Biochemist: The starting design is a 73-residue minibinder against a DUF3368 domain-containing protein from the Bacteroidota/Chlorobiota group.

The target sequence is: MKRPRRVVSGTSLLISLEKIEGGYTFLGQLYDNVLIPPEVLRELAAGAFGSGEAYLSHFGIGDLLQVEASRRSKRDATEHLDPGEREVVELAVEFDLPLLIEEEAGRTVAREIGLGISGSAGQLLQAVRGEIIGPNQASQMITELKRKGRINQQVFEGVKRAIDEEA

The binder starts as: MSELEDQEQLFEAMRRLAARGASDELLFAFFIDFIVEGFSPAPRELRREKREALKRGDGAEALRLRERILAYR

This is the structural model for those sequences.
């Protein structure tokens, strides 16, 4: 199976990349298209932007992020998730796509359904292994994720070690 | 939102393997497998079986399943 060029993403993953230098540029190096449900765009824009459109324009990611609503009935297994998490999992099932998600409840449901999942640290390491980015860039980005509180010390130390070993 | 509970399940499984004599090299390999979870071309059921073996501390089975998973491209 080839590396996926399309993926679904949750809000927390995108916020992690938004908070670091070159995060959305990096995401565009990995994927041709990142699907998000409308609720995720609303969550991204809620703080500082007047609309989802303003958010996409500000970061220059309107061609990368594709807003899609699921048209299928919701599964009982996702009923307890926060609305954004639920929409993300349901969208990934509908399109049979892997899912970038960091929230524990959503990750648990996605695993039970059988979806492929990953988070920001895993995407950095996978990108180094695939020679999409260099070890120095990955080291900078994983350090920024730690500094911004997006990953804990043990994950940071393990991923940093793995990045260094790829050099 | 935080990945802390998910990470704690991983670290608990690794502590069980360490208590049973798993090498640092093997423990590190399983940590990295967890980080890149889900984008492997291996069948979903095989990947689930490996994760369950890790959770119960069955390092020998987890290693056997890992090798089968790595054979996919």

How does it sit?

Structural biologist: Its second helix lays Phe28, Phe31, Ile32 and Ile35 against a helical target surface that includes Leu125, Gly158, Val159 and Ala162. In the following loop, Phe39 meets target Pro98, Leu100 and their neighbours, while the first and third helices add polar contacts. All structures and binding outcomes here come from computation, not experiment.

Biochemist: What happens when the first step introduces Phe39Val into the binder?

Structural biologist: It is predicted to be severely damaging. The ring lies among target Pro4, Pro98, Leu100, Ile117, Ser118 and Gln126; with valine, the binder cannot be placed reliably. A short, branched side chain probably cannot fill this largely nonpolar site. The starting design remains the parent sequence, on which the next step builds.

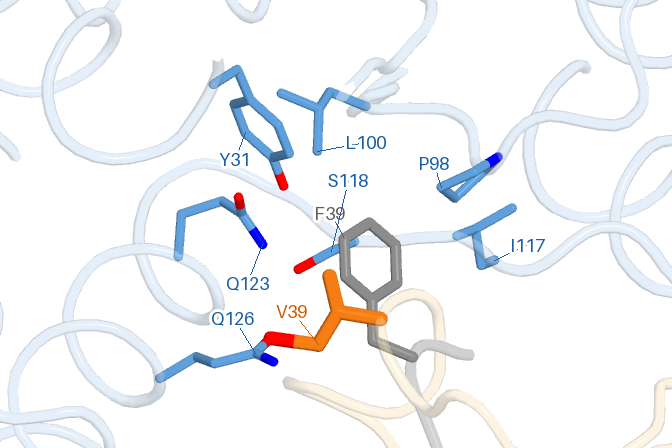
Phe39Val near target Pro98, Leu100 and Ile117, with the old side chain gray, the new one orange and target residues blue. Each close-up shows one of several predicted models, with close polar atoms joined by dashes; the text goes by what most predictions agree on, which may be fewer bonds.

Biochemist: What about Glu5Ser together with Phe11Asp?

Structural biologist: The modelled interface improves, and both replacements enter the parent sequence. In the binder's opening loop, serine keeps glutamate's contact with target Glu104, without the negative charge. In the first helix, Asp11 only grazes target Gln154, where phenylalanine rests against it. Binder Val36 also gains a backbone hydrogen bond to target Gln126, though some contacts elsewhere disappear. Reduced repulsion may contribute, but neither replacement can be credited alone.

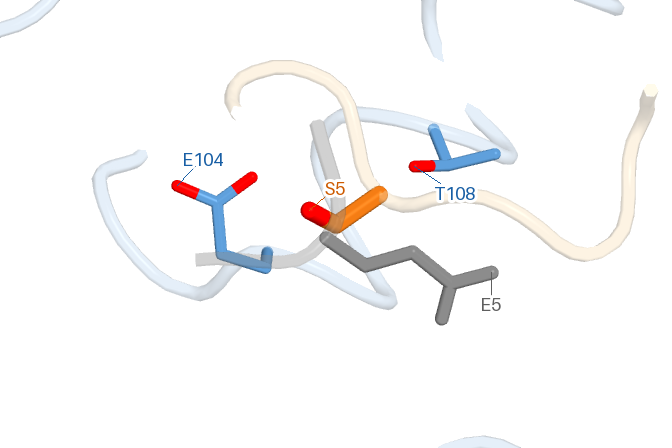
Glu5Ser beside target Glu104 and Thr108, with the two binders superimposed.

Biochemist: How does Gly38Phe fare?

Structural biologist: It brings a large predicted loss. This loop glycine lightly brushes target Gly116 and Ile117, and the variant has no dependable binding position. There may be no room for a ring, or the loop may need glycine's backbone freedom.

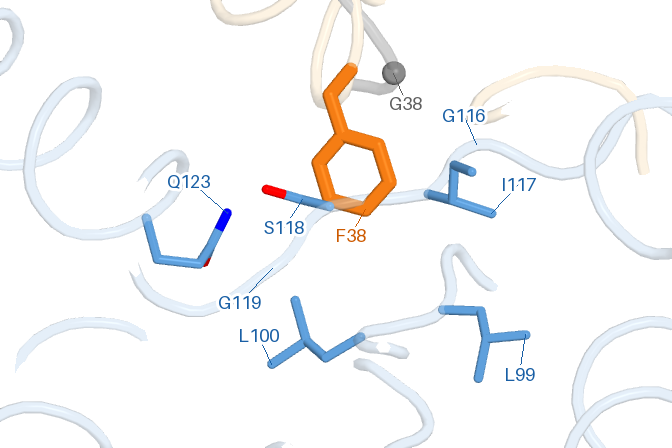
Gly38Phe near target Gly116, Ile117 and Ser118, with the two binders superimposed.

Biochemist: And Phe34Trp, in the second helix?

Structural biologist: That is expected to help, and it joins the parent sequence. Either ring lies against target Arg111, but the tryptophan variant adds a backbone hydrogen bond to that residue. The broader ring plausibly seats the helix better along arginine's long side chain.

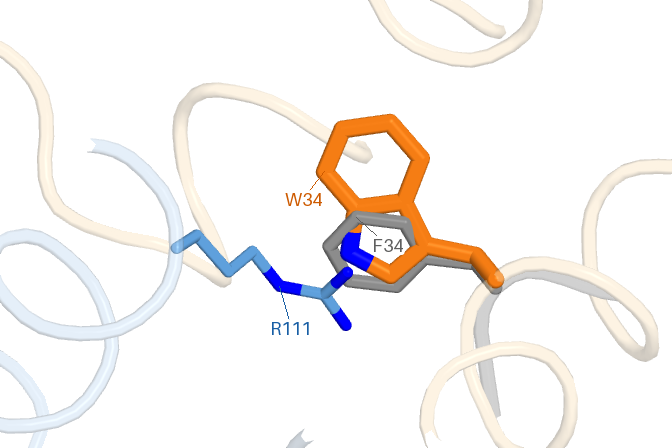
Phe34Trp beside target Arg111.

Biochemist: What does Phe31Tyr do on the same helix?

Structural biologist: The predicted effect is strongly negative. Phenylalanine touches target Gln154, Val155 and Gly158, whereas tyrosine retains only Gln154. Glycine lets a ring approach a helix closely, and I infer that the extra hydroxyl is hard to accommodate in such a snug position.

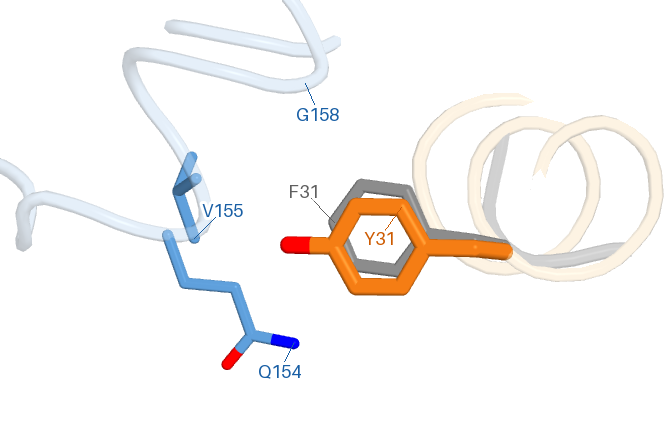
Phe31Tyr with target Gln154, Val155 and Gly158.

Biochemist: Suppose Phe31Tyr comes with Phe39Asn?

Structural biologist: The modelled interface deteriorates sharply. Binder Tyr31 again keeps only target Gln154. Asn39 hydrogen-bonds to the target's own Tyr31, Gln123 and Gln126, but gives up the ring's nonpolar contacts, including target Pro98 and Leu100. The new bonds do not rescue the design, although Phe31Tyr is so costly alone that asparagine's share is unclear.

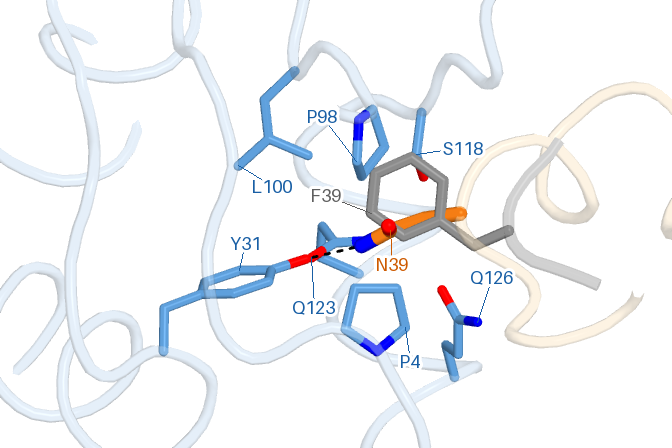
Phe39Asn among target Tyr31, Pro98, Leu100, Gln123 and Gln126.

Biochemist: In the first helix, what comes of Gln7Glu?

Structural biologist: It is predicted to be tolerated, with no real change, so the parent sequence keeps glutamine. The backbone hydrogen bond to target Glu104 and the bond to Asn152 survive. Losing the bond to target Gln154 and placing a like charge near Glu104 appear to cost little.

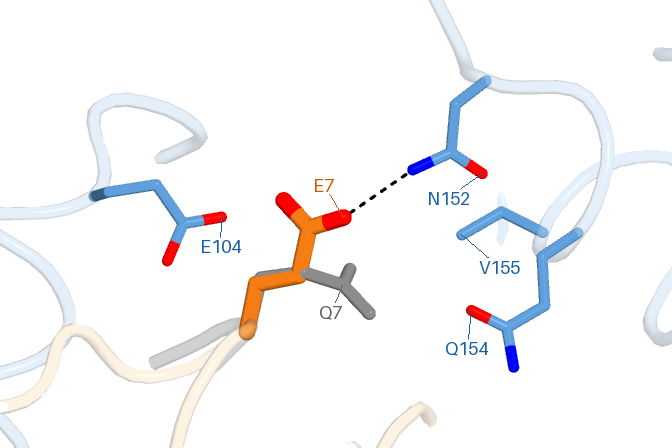
Gln7Glu near target Glu104, Asn152 and Gln154.

Biochemist: And Gln7Tyr combined with Pro41Tyr?

Structural biologist: The pair is expected to hurt. Tyr7 trades hydrogen bonds to target Asn152 and Gln154 for contact with Glu104 and Val155. In the binder's loop, Tyr41 leaves proline's partner, target Met1, and bonds to the backbone of Lys2. Lost polar contacts or lost proline rigidity could be responsible; this step cannot separate them.

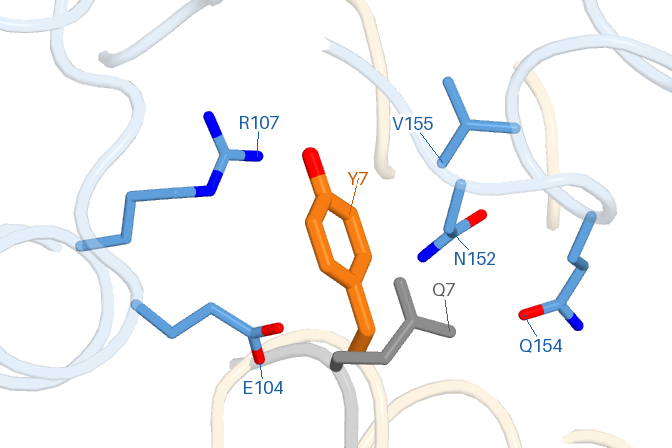
Gln7Tyr with target Glu104, Asn152, Gln154 and Val155.

Biochemist: What follows from Phe28Glu plus Phe39Met?

Structural biologist: A predicted loss. Glu28 forms a salt bridge with target Arg161, but sits near negatively charged Glu165 and gives up the ring's fit over Gly158 and Ala162. Met39 still reaches target Pro98 and Ser118, but not Leu100 or Ile117. Both replacements seem to sacrifice nonpolar surface, so either could contribute.

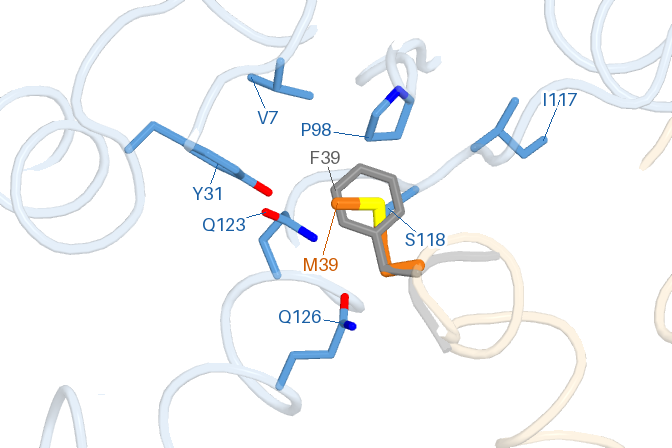
Phe39Met near target Tyr31, Pro98, Ser118 and Gln126.

Biochemist: Does Asp11His change anything?

Structural biologist: The predicted effect is neutral, and aspartate stays. Histidine turns a glancing contact with target Gln154 into a closer one with a hydrogen bond, while binder Gln7 loses its bond to the same residue. The changes may simply cancel.

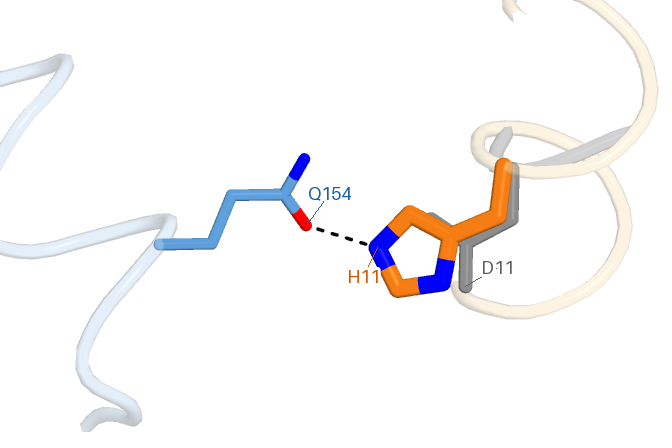
Asp11His beside target Gln154.

Biochemist: What about Asp11Ser?

Structural biologist: The modelled interface holds about level, so the parent sequence stands. Serine also takes over the bond to target Gln154 from binder Gln7, and Trp34 no longer rests against target Arg111. Position 11 apparently accepts quite different polar side chains.

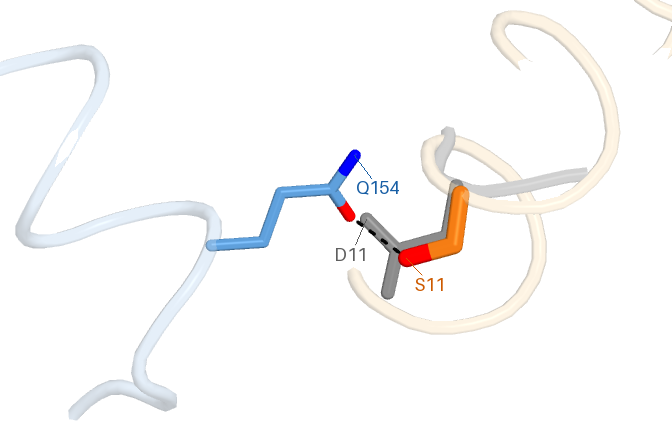
Asp11Ser beside target Gln154, with the two binders superimposed.

Biochemist: Back in the second helix, how does Phe28Leu do?

Structural biologist: It is expected to hurt badly. Leucine keeps target Gly158 and Arg161 but misses Ala162, and binder Ile35 loses target Val159. Being hydrophobic seems insufficient without the ring's reach. The contacts do not explain why the earlier pair containing Phe28Glu suffers less.

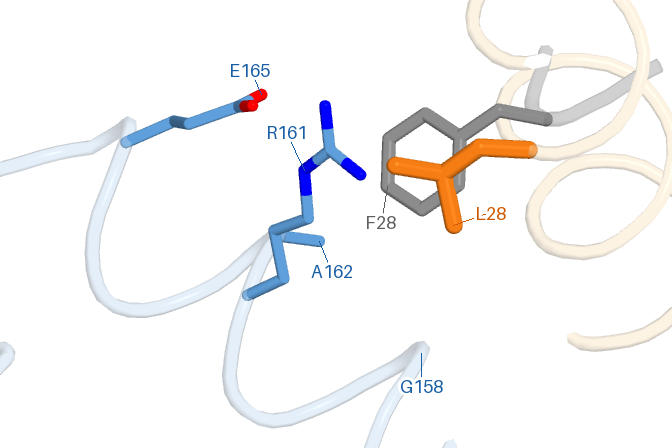
Phe28Leu with target Gly158, Arg161 and Ala162.

Biochemist: And Phe31Ser?

Structural biologist: That is predicted to be damaging. The ring's contacts with target Gln154, Val155 and Gly158 vanish, serine finds no lasting partner, and binder Gln7 loses its bond to Gln154. The penalty is smaller than with tyrosine, suggesting that a gap here is easier to bear than an ill-fitting ring.

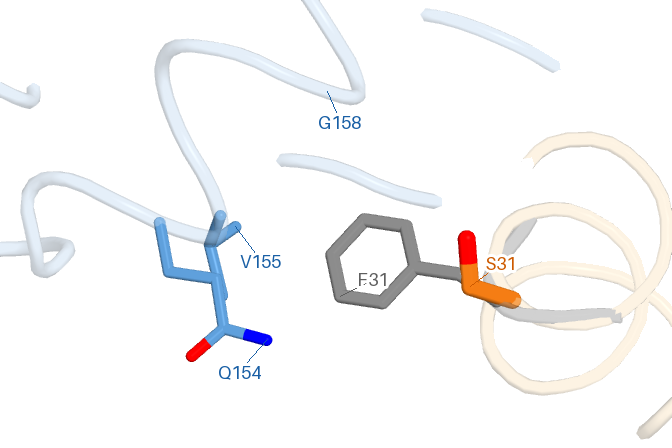
Phe31Ser with target Gln154, Val155 and Gly158.

Biochemist: Where does Gln7Ser leave the design?

Structural biologist: With neither a predicted gain nor a loss, so glutamine remains. Serine drops the hydrogen bonds to target Asn152 and Gln154, but adds one to Glu104 alongside the existing backbone bond. As with glutamate, the exact polar partners seem negotiable.

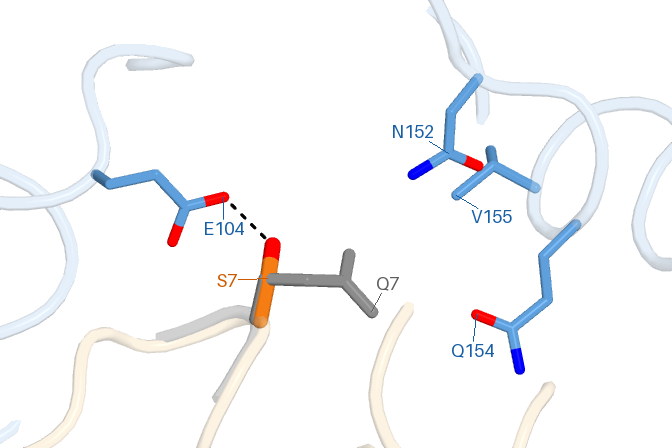
Gln7Ser near target Glu104, Asn152 and Gln154.

Biochemist: What is the outcome for Ile32Glu?

Structural biologist: A large predicted loss. From the second helix, isoleucine nestles against target Leu125, Val159 and Ala162. Glutamate keeps only Ala162 of these, forms a salt bridge with target Arg129 and approaches the like charge of Glu165. Binder Ile35 also loses target Val159. The salt bridge probably cannot repay putting a charge on a hydrophobic patch.

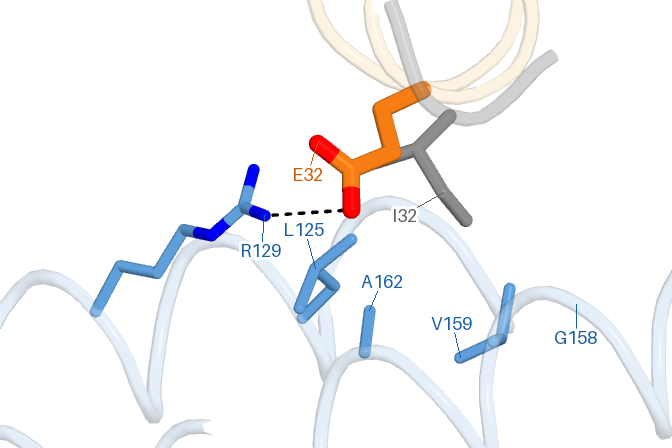
Ile32Glu among target Leu125, Arg129, Val159 and Ala162.

Biochemist: How about Phe28Pro with Arg44Glu?

Structural biologist: Together they are predicted to be highly damaging. In the parent sequence, Phe28 covers target Gly158, Arg161 and Ala162, and Arg44 in the third helix pairs with target Asp96. The variant yields no trustworthy arrangement to inspect. Proline could distort the second helix and glutamate could repel Asp96, but neither effect is isolated.

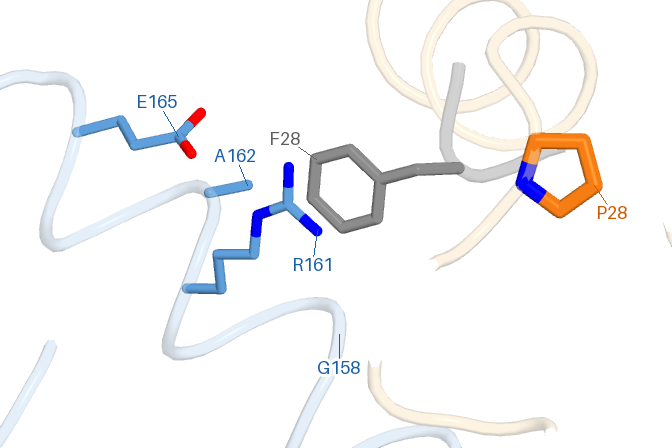
Phe28Pro near target Gly158, Arg161 and Ala162, with the two binders superimposed.

Biochemist: What does Arg51Tyr do in the third helix?

Structural biologist: It is predicted to be advantageous and becomes part of the parent sequence. Arginine holds a positive charge close to target Arg111. Tyrosine keeps that contact without the charge and also reaches target Glu112. Elsewhere, binder Gln9 gains a hydrogen bond to target Thr108 as binder Asp6 loses one, and Trp34 gains a backbone bond to target Arg107. Relieved repulsion and broader contact are the likely reasons.

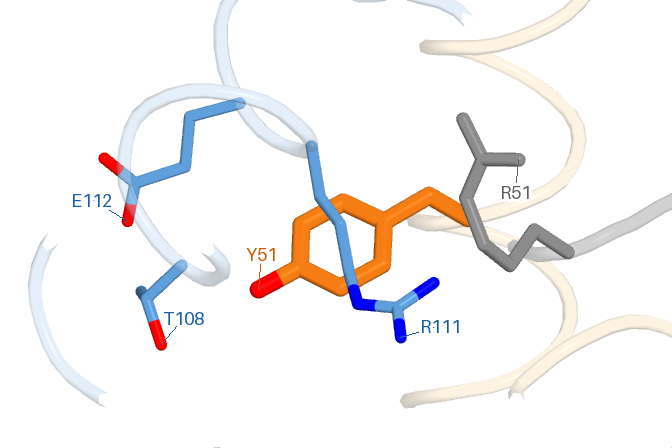
Arg51Tyr with target Thr108, Arg111 and Glu112.

Biochemist: And Leu54Phe, further along that helix?

Structural biologist: The predicted effect is negative. Neither side chain touches the target consistently, though binder Trp34 loses its backbone bond to target Arg107. Direct contacts do not explain this; the bulkier ring might disturb the binder's own packing.

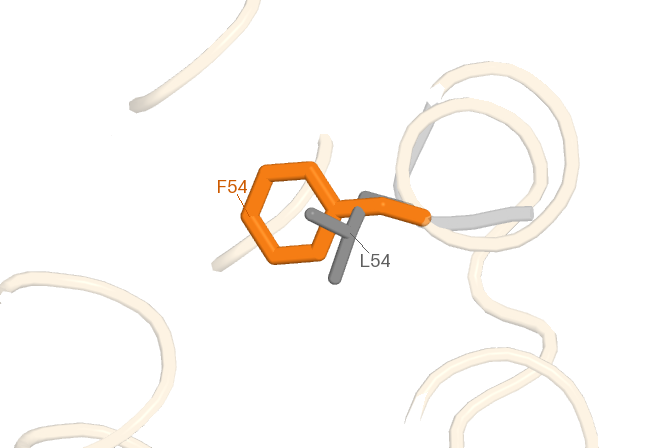
Leu54Phe, with no target residue close enough to be drawn.

Biochemist: What happens with Arg48Trp?

Structural biologist: It is predicted to be tolerated without benefit, so arginine stays. Arg48 leans from the third helix onto target Glu112, whereas tryptophan merely skims Arg111, Glu112 and Gly114. Contacts near the binder's amino terminus reshuffle, with gains and losses that seem to balance.

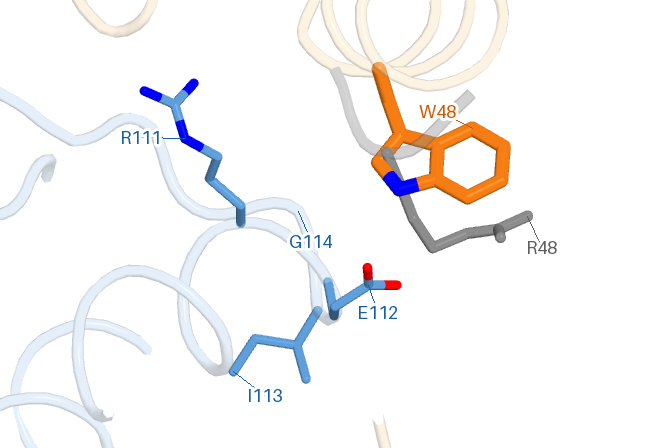
Arg48Trp near target Arg111, Glu112 and Gly114.

Biochemist: Which design comes out best overall?

Structural biologist: The one carrying Glu5Ser, Phe11Asp, Phe34Trp and Arg51Tyr. It shows a large predicted gain over the start, and its interface is modelled with confidence.

Its sequence is: MSELSDQEQLDEAMRRLAARGASDELLFAFFIDWIVEGFSPAPRELRREKYEALKRGDGAEALRLRERILAYR

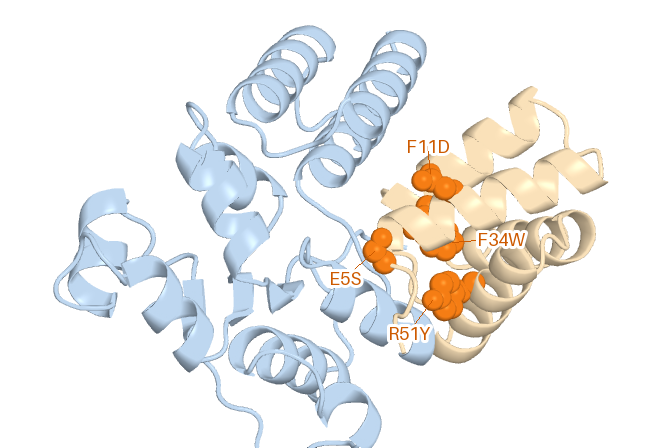
The whole final complex, with the target pale blue, the binder pale orange and side chains that differ from the start as orange spheres.

Biochemist: So what does this target want from a binder?

Structural biologist: The predictions favor a closely fitted hydrophobic centre: binder Phe28, Phe31 and Ile32, accompanied by Ile35, against the target helix bearing Gly158 and Ala162. In the binder's loop they favor glycine at 38 and phenylalanine at 39, reaching target Pro98 and Leu100. Around target Arg111 they prefer uncharged aromatics, with tryptophan at binder position 34 and tyrosine at 51.

At the edges, the best model keeps salt bridges from binder Asp6 to target Arg107 and Arg111, and from binder Arg44 to target Asp96, though no step tests them alone. Binder Ser5 and Asp11 are favored as a pair, and positions 7 and 11 accept several polar side chains.

The predictions argue against shrinking the central rings, adding a hydroxyl to Phe31, charging position 32, or putting phenylalanine at 38 or 54. Wherever a variant trades central nonpolar contact for a new hydrogen bond or salt bridge, the modelled interface deteriorates.